Substitutions in a minibinder against a Bacteroidota MmcQ/YjbR family protein

The starting design was a 72-residue minibinder that lay with its first helix across the target, an MmcQ/YjbR family DNA-binding protein from Bacteroidota. All structures and binding changes described here were computed from modelled interfaces, and none was measured.

Target sequence: MVDVHTFKTLALALPDTEELPHFDRASFRWKKKIFATLRESDSLGMVQLSLTDQDVFCAFDSGQAFYPVPNAWGKGGSTFVNLSLVREDMLADALNCAYQNLISKHTAKGKKK

Starting binder sequence: NPPPPGTIAGRIAILESDIEPSIILMGMFLENVADDEDVDEEGREEDERKFRIYSDDLLSLIAQLLEARAQQ

Predicted structure:
Amino acid sequence: MVDVHTFKTLALALPDTEELPHFDRASFRWKKKIFATLRESDSLGMVQLSLTDQDVFCAFDSGQAFYPVPNAWGKGGSTFVNLSLVREDMLADALNCAYQNLISKHTAKGKKK
Amino acid sequence: NPPPPGTIAGRIAILESDIEPSIILMGMFLENVADDEDVDEEGREEDERKFRIYSDDLLSLIAQLLEARAQQ
């Protein structure tokens, strides 16, 4: 079980990240790009994972703490995390994976740089 | 208290629950691609392809919701 404060602390510990509102959620961003969100009202997190990482996290606990977002977004790697069920170390790993996934995509596109 | 599964009200609840994150994530997608002004043409085409996939999915969910509400 992880509380809202711990989620935000773990997300903001990643370099050059910030929290901004996104609809009714907190969003966690690097270079304005979102890698994670948190709906504080019911402690539902979301992390943008690669398909490989999504498979790993969802398989770890039979999809209880981590499970794909429904429909096309989940098939693209968007993954819900239920803070009532997740272990703190698993959440820290998932946030870092989402952060690294974002940086990797930015570097690939930004190589026109 | 969610309505029982297998009812029209239950289907409507599921569709509404699925549509909400789709809207939130579409907003995220659009913000993320807006900051990609220096992406090459191949990257832009991939973003357009993804936009079509996600928007078609959302439109399908909305159509299903409207159909279910009409049955209620």
């Amino acid at each position: 079980m992880v509380d809202v404060h711990t989620f935000k602390t773990l997300a903001l510990a990643l370099p050059d990240t910030e929290e901004l509102p996104h609809f009714d959620r907190a969003s966690f961003r690097w270079k304005k790009k979102i890698f994670a969100t948190l709906r504080e009202s019911d402690s539902l997190g979301m992390v943008q994972l690669s398909l490989t990482d999504q498979d790993v996290f969802c398989a770890f606990d039979s999809g209880q703490a981590f499970y794909p977002v429904p429909n096309a977004w989940g098939k693209g790697g968007s993954t819900f995390v239920n803070l009532s069920l997740v272990r703190e170390d698993m959440l820290a790993d998932a946030l870092n994976c989402a952060y690294q996934n974002l940086i990797s995509k930015h570097t690939a596109k930004g190589k026109k740089k | 208290n969610p309505p029982p599964p297998g009812t029209i009200a239950g289907r409507i609840a599921i569709l509404e629950s699925d549509i909400e994150p789709s809207i939130i994530l579409m907003g995220m997608f659009l913000e993320n691609v807006a900051d990609d002004e220096d992406v090459d043409e191949e990257g832009r085409e991939e973003d357009e392809r993804k936009f079509r996939i996600y928007s078609d999915d959302l439109l399908s969910l909305i159509a299903q919701l409207l159909e279910a509400r009409a049955q209620q």

From that helix, binder L25, M26 and F29 gathered around target W73, while E20 and E31 formed salt bridges with target arginines. The following loop and second helix reached target K109 and the stretch from N71 to W73. Each design was built on the current lead, initially this starting binder, and compared with it.

1. The variant with D to L at position 57 had a predicted affinity similar to that of the start. In the second helix, D57 had rested against target A72, whereas leucine lay against target N71 and W73. Binder D18 lost its hydrogen bond to target N71, so gains and losses may have cancelled. The substitution was not kept.

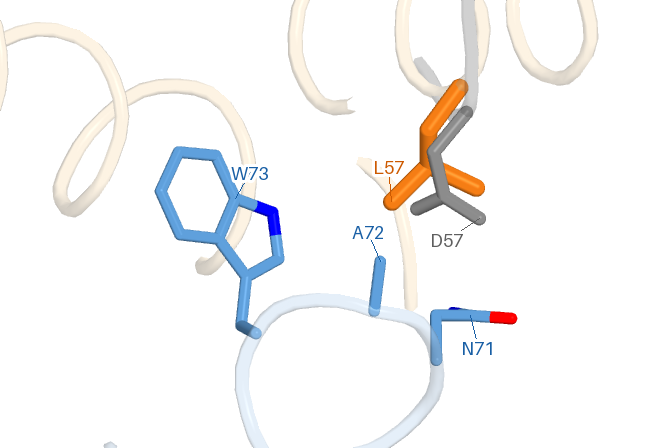
D to L at position 57 near target N71, A72 and W73, with the old side chain gray, the new one orange and target residues blue. Each close-up shows one of several predicted models, with close polar atoms joined by dashes; a bond that most other predictions lack is treated as absent in the text.

2. With S to L at position 22 and D to L at position 35, the modelled complex seemed more loosely bound. L22 traded a hydrogen bond to target W73 for packing, and L35, in the loop, pressed against target K32 and K33. Binder D18 and N32 also lost hydrogen bonds. The added nonpolar contact apparently did not repay these polar losses.

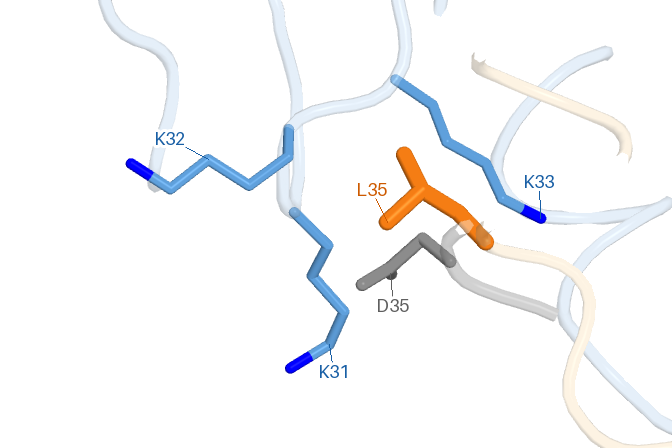
D to L at position 35, with target K31, K32 and K33.

3. Once F to Y at position 29 and Y to F at position 54 were introduced, the predicted interaction weakened sharply. Both rings still met target W73, but binder D18 and S22 lost their hydrogen bonds to target N71 and W73. Adding a hydroxyl to one ring and removing it from the other may have disturbed the fit around the tryptophan.

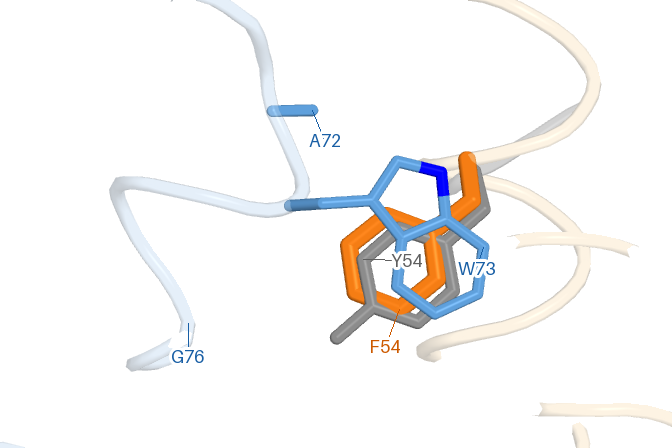
Y to F at position 54, with target A72, W73 and G76.

4. The predicted effect of E to W at position 20 and E to R at position 31 was to weaken binding. W20 reached target F23 and D24 but gave up salt bridges to target R25 and R39. R31 put a positive charge beside target R29, formerly the glutamate's partner. Acids probably suited this arginine-rich surface better.

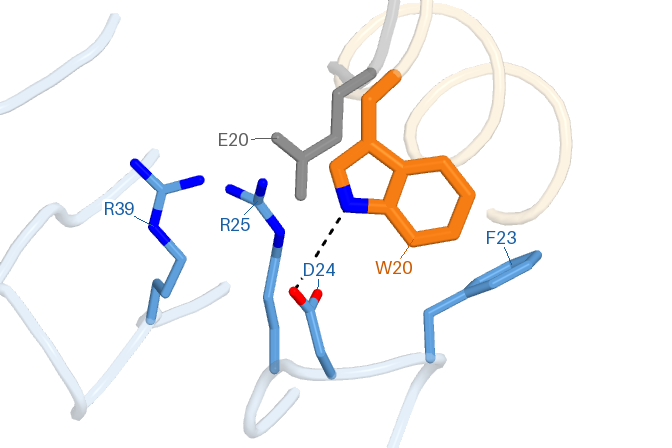
E to W at position 20, with target F23, D24, R25 and R39.

5. The variant with V to H at position 33 had higher predicted affinity and became the current lead. The valine, late in the first helix, had made no consistent target contact, and histidine only grazed target K109. A polar side chain may suit the lysine's surroundings, but so faint a contact did not explain the gain.

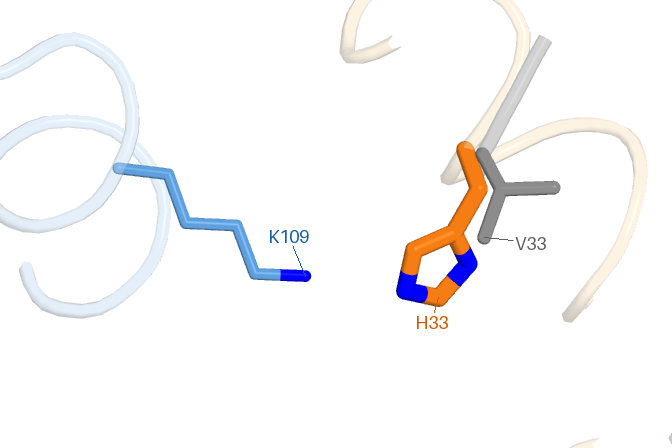
V to H at position 33, with target K109.

6. With G to H at position 27 and E to W at position 31, the modelled complex seemed much more loosely bound. H27 lay against target H22 and F23, which glycine had only brushed, while binder I23 lost contact with F23. W31 forfeited the hydrogen bond to target H22 and the salt bridge to target R29. Crowding, lost charge pairing or both could have been responsible.

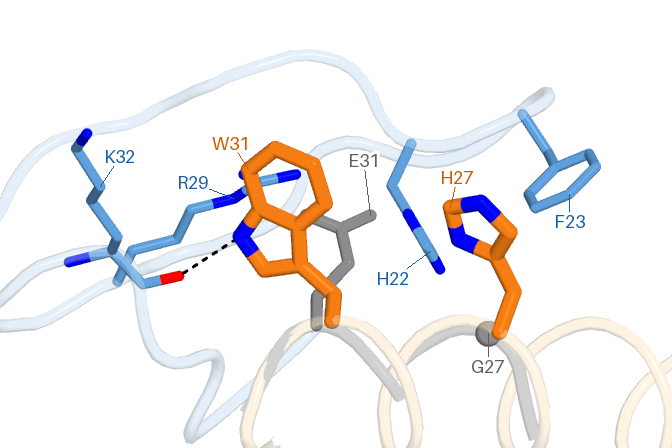
E to W at position 31 and G to H at position 27, with target H22, F23, R29 and K32.

7. Once G to A at position 27 and D to N at position 56 were introduced, the predicted interaction persisted essentially unaltered, and the lead stood. The new methyl group met target F23, but binder I23 lost that contact and binder I24 lost its backbone hydrogen bond to target H22, perhaps an even trade. Position 56 stayed clear of the target.

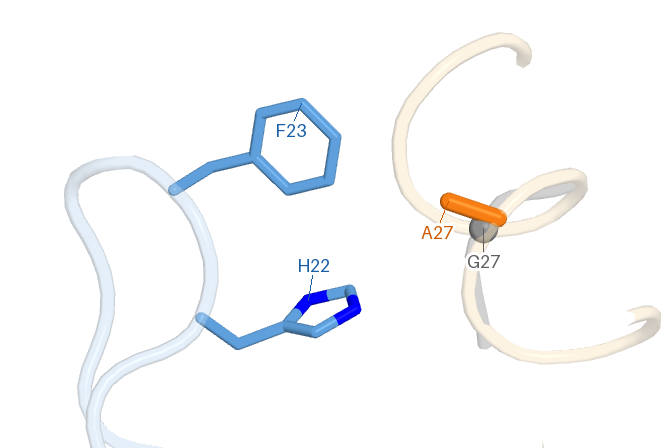
G to A at position 27, with target H22 and F23.

8. What L to F at position 25 and L to M at position 61 did to predicted binding was weaken it greatly. The phenylalanine kept leucine's contacts with target M46, V69 and W73, but touched F80 instead of S78. M61 scarcely reached target N71, where leucine had packed. The rigid ring may have fitted this hydrophobic patch poorly, although its effect was not isolated.

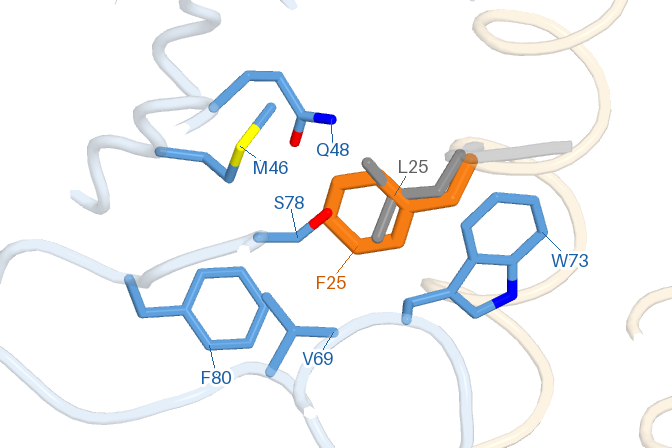
L to F at position 25, with target M46, Q48, V69, W73, S78 and F80.

9. The variant with L to Y at position 25 and N to S at position 32 had lower predicted affinity. Tyrosine met the same hydrophobic residues as phenylalanine had, while binder P21 and I23 lost their packing. Serine, apparently too short, did not reproduce the asparagine's hydrogen bonds with target K33 and I34. Either substitution could have accounted for the decline.

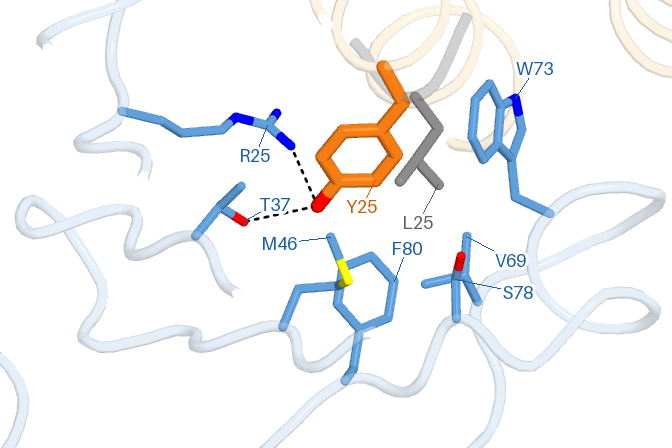
L to Y at position 25, with target M46, V69, W73, S78 and F80 among its neighbours.

10. With E to Y at position 31, the modelled complex seemed far more loosely bound. Tyrosine hydrogen-bonded to target R29 and lay against target K32, but the salt bridge and the bond to target H22 were gone. This lone substitution suggested that a neutral ring could not stand in for the carboxylate, consistent with designs 4 and 6.

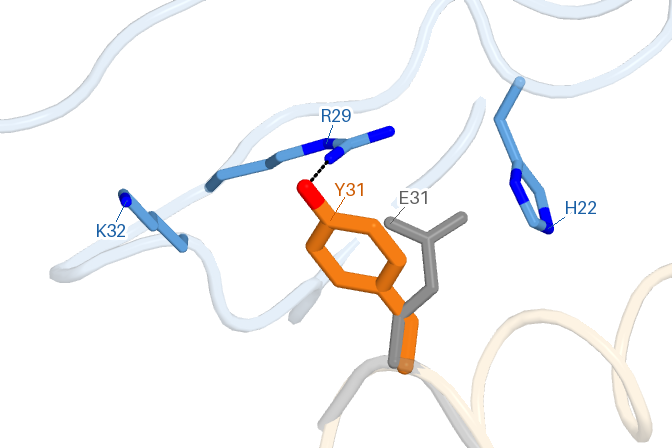
E to Y at position 31, with target H22, R29 and K32.

11. Once E to Y at position 31 was combined with D to Y at position 57, the predicted interaction weakened severely. Y57 spread across target N71, A72 and W73 and hydrogen-bonded to N71, while binder D18 lost its bond to that residue. Y31 merely leaned on target H22. The broader contact at position 57 evidently did not make up for the missing glutamate.

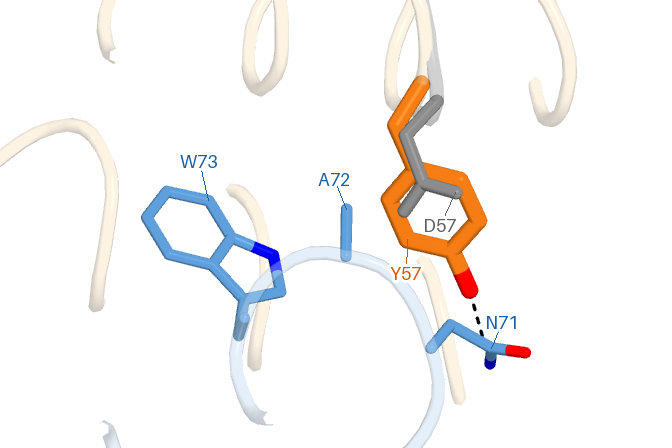
D to Y at position 57, with target N71, A72 and W73.

12. The predicted effect of L to G at position 61 was weaker binding. Removing this side chain from the second helix ended its packing against target N71, and the binder's hydrogen bonds to N71 rearranged. The leucine may have supported this edge of the interface, and glycine also tends to destabilize helices.

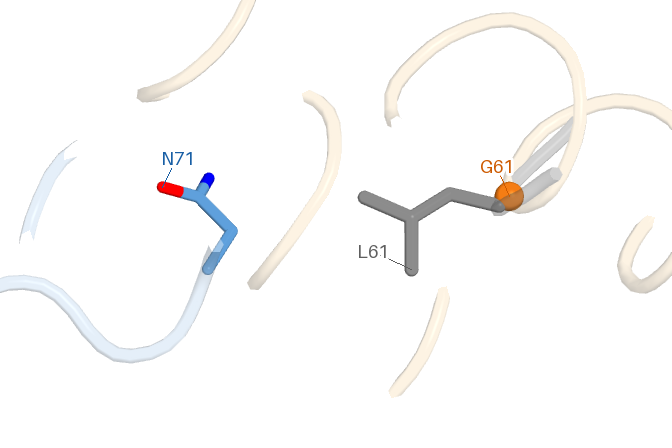
L to G at position 61, with target N71.

13. The variant with I to V at position 24 and D to S at position 40 had higher predicted affinity and became the current lead. The smaller valine preserved isoleucine's backbone hydrogen bond to target H22 and its packing on target F23 and R25. In the loop, where D40 had made no lasting contact, S40 formed a backbone-to-backbone hydrogen bond with target K109 and touched target K112. That attachment may have helped, but neither substitution was tested alone.

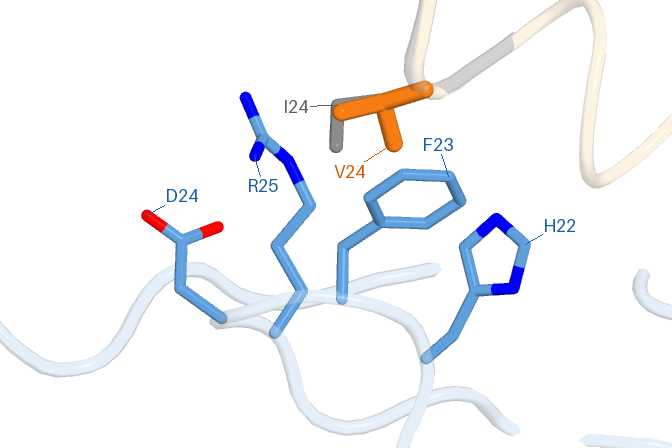
I to V at position 24, with target H22, F23, D24 and R25.

14. With N to V at position 32 and L to F at position 61, the modelled complex seemed much more loosely bound. The binder could not be placed reliably, so its new contacts were unknown. Valine lacks the amide with which N32 had bonded to the backbone of target I34, and phenylalanine added bulk where leucine had met target N71. Either might have unsettled the complex.

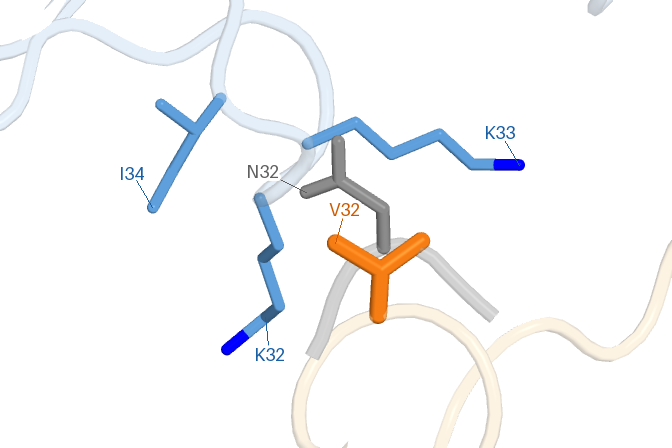
N to V at position 32, with target K32, K33 and I34.

15. Once P to T at position 21 and K to D at position 50 were introduced, the predicted interaction strengthened, and this design became the current lead. Threonine only skimmed target V69 and F80, whereas proline had packed against F80. D50 made no stable contact but removed a positive charge near target K105. Relief of that repulsion, or a more regular first helix without proline, may have outweighed the lost links from binder E20 to target R39 and from binder H33 to target K109.

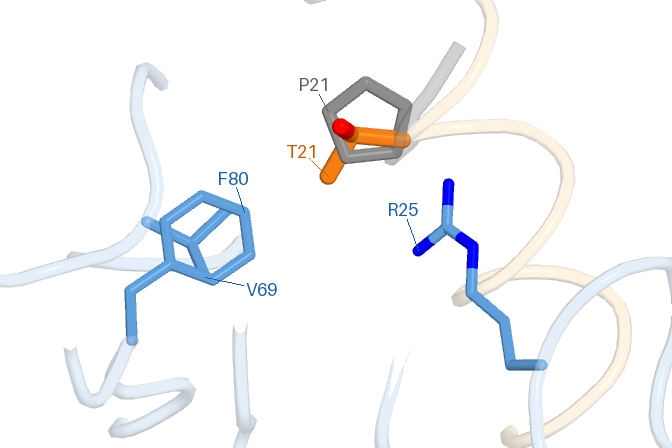
P to T at position 21, with target R25, V69 and F80.

16. What L to Y at position 61 did to predicted binding was weaken it greatly. Tyrosine packed against target N71, which leucine by now only grazed, but binder D18 lost its contacts with target P70 and N71. The ring may have displaced D18, although design 1 had lost the same hydrogen bond without a net cost.

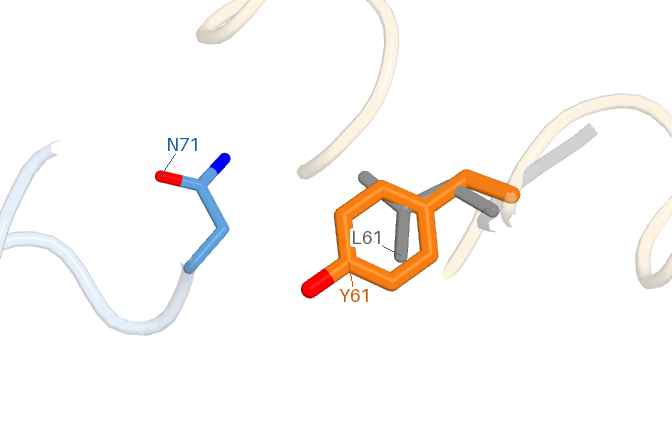
L to Y at position 61, with target N71.

17. The variant with F to M at position 29 and D to E at position 38 had similar predicted affinity, and the lead was retained. Methionine took over the packing against target W73, suggesting that an aromatic ring was not essential there. In the loop, either acid made only glancing contact with target K109.

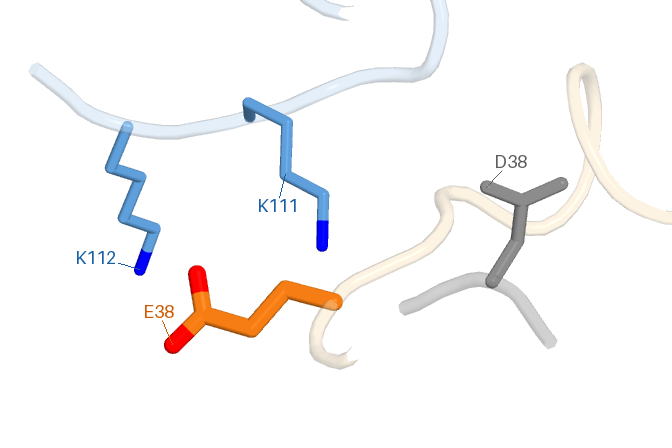
D to E at position 38, with the old binder laid onto the new pose and target K111 and K112 shown.

The best overall was design 15, which carried P to T at position 21, I to V at 24, V to H at 33, D to S at 40 and K to D at 50. Its interface was modelled with confidence, and its predicted binding was far stronger than that of the start.

Final binder sequence: NPPPPGTIAGRIAILESDIETSIVLMGMFLENHADDEDVSEEGREEDERDFRIYSDDLLSLIAQLLEARAQQ

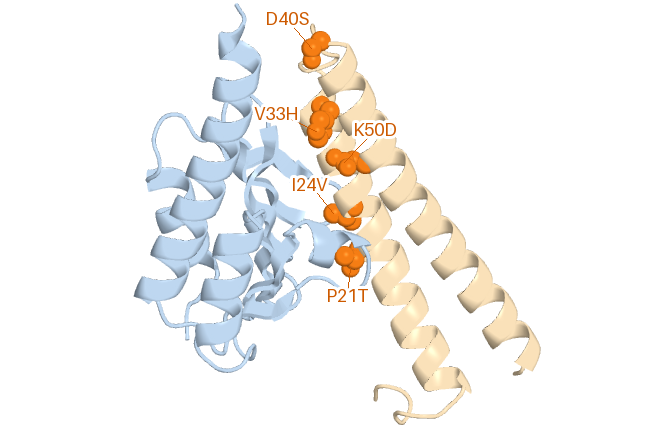
The final complex, with the target pale blue, the binder pale orange and side chains that differ from the start as orange spheres.

For this target, the predictions favored a hydrophobic helix face bordered by specific polar contacts. Binder L25 covered target M46, V69 and W73, with M26, Y54 and either phenylalanine or methionine at position 29 also packing on W73. Binder I23 and V24 met target F23, and M28 met target I34 and Q48. The clearest polar preference was glutamate at position 31, paired with target R29 and H22. The best design also kept acids at position 20 for target R25 and at 36 and 47 for target K109, along with hydrogen bonds from binder D18, S22 and N32.

The predictions disfavored replacing E31 or L61. On evidence from paired substitutions only, they also argued against aromatics at position 25, a bulky residue at 27 and loss of the polar groups at 20, 22 and 32. Gains came with modest changes around the retained core, including removal of a lysine near target K105, rather than with larger hydrophobic side chains.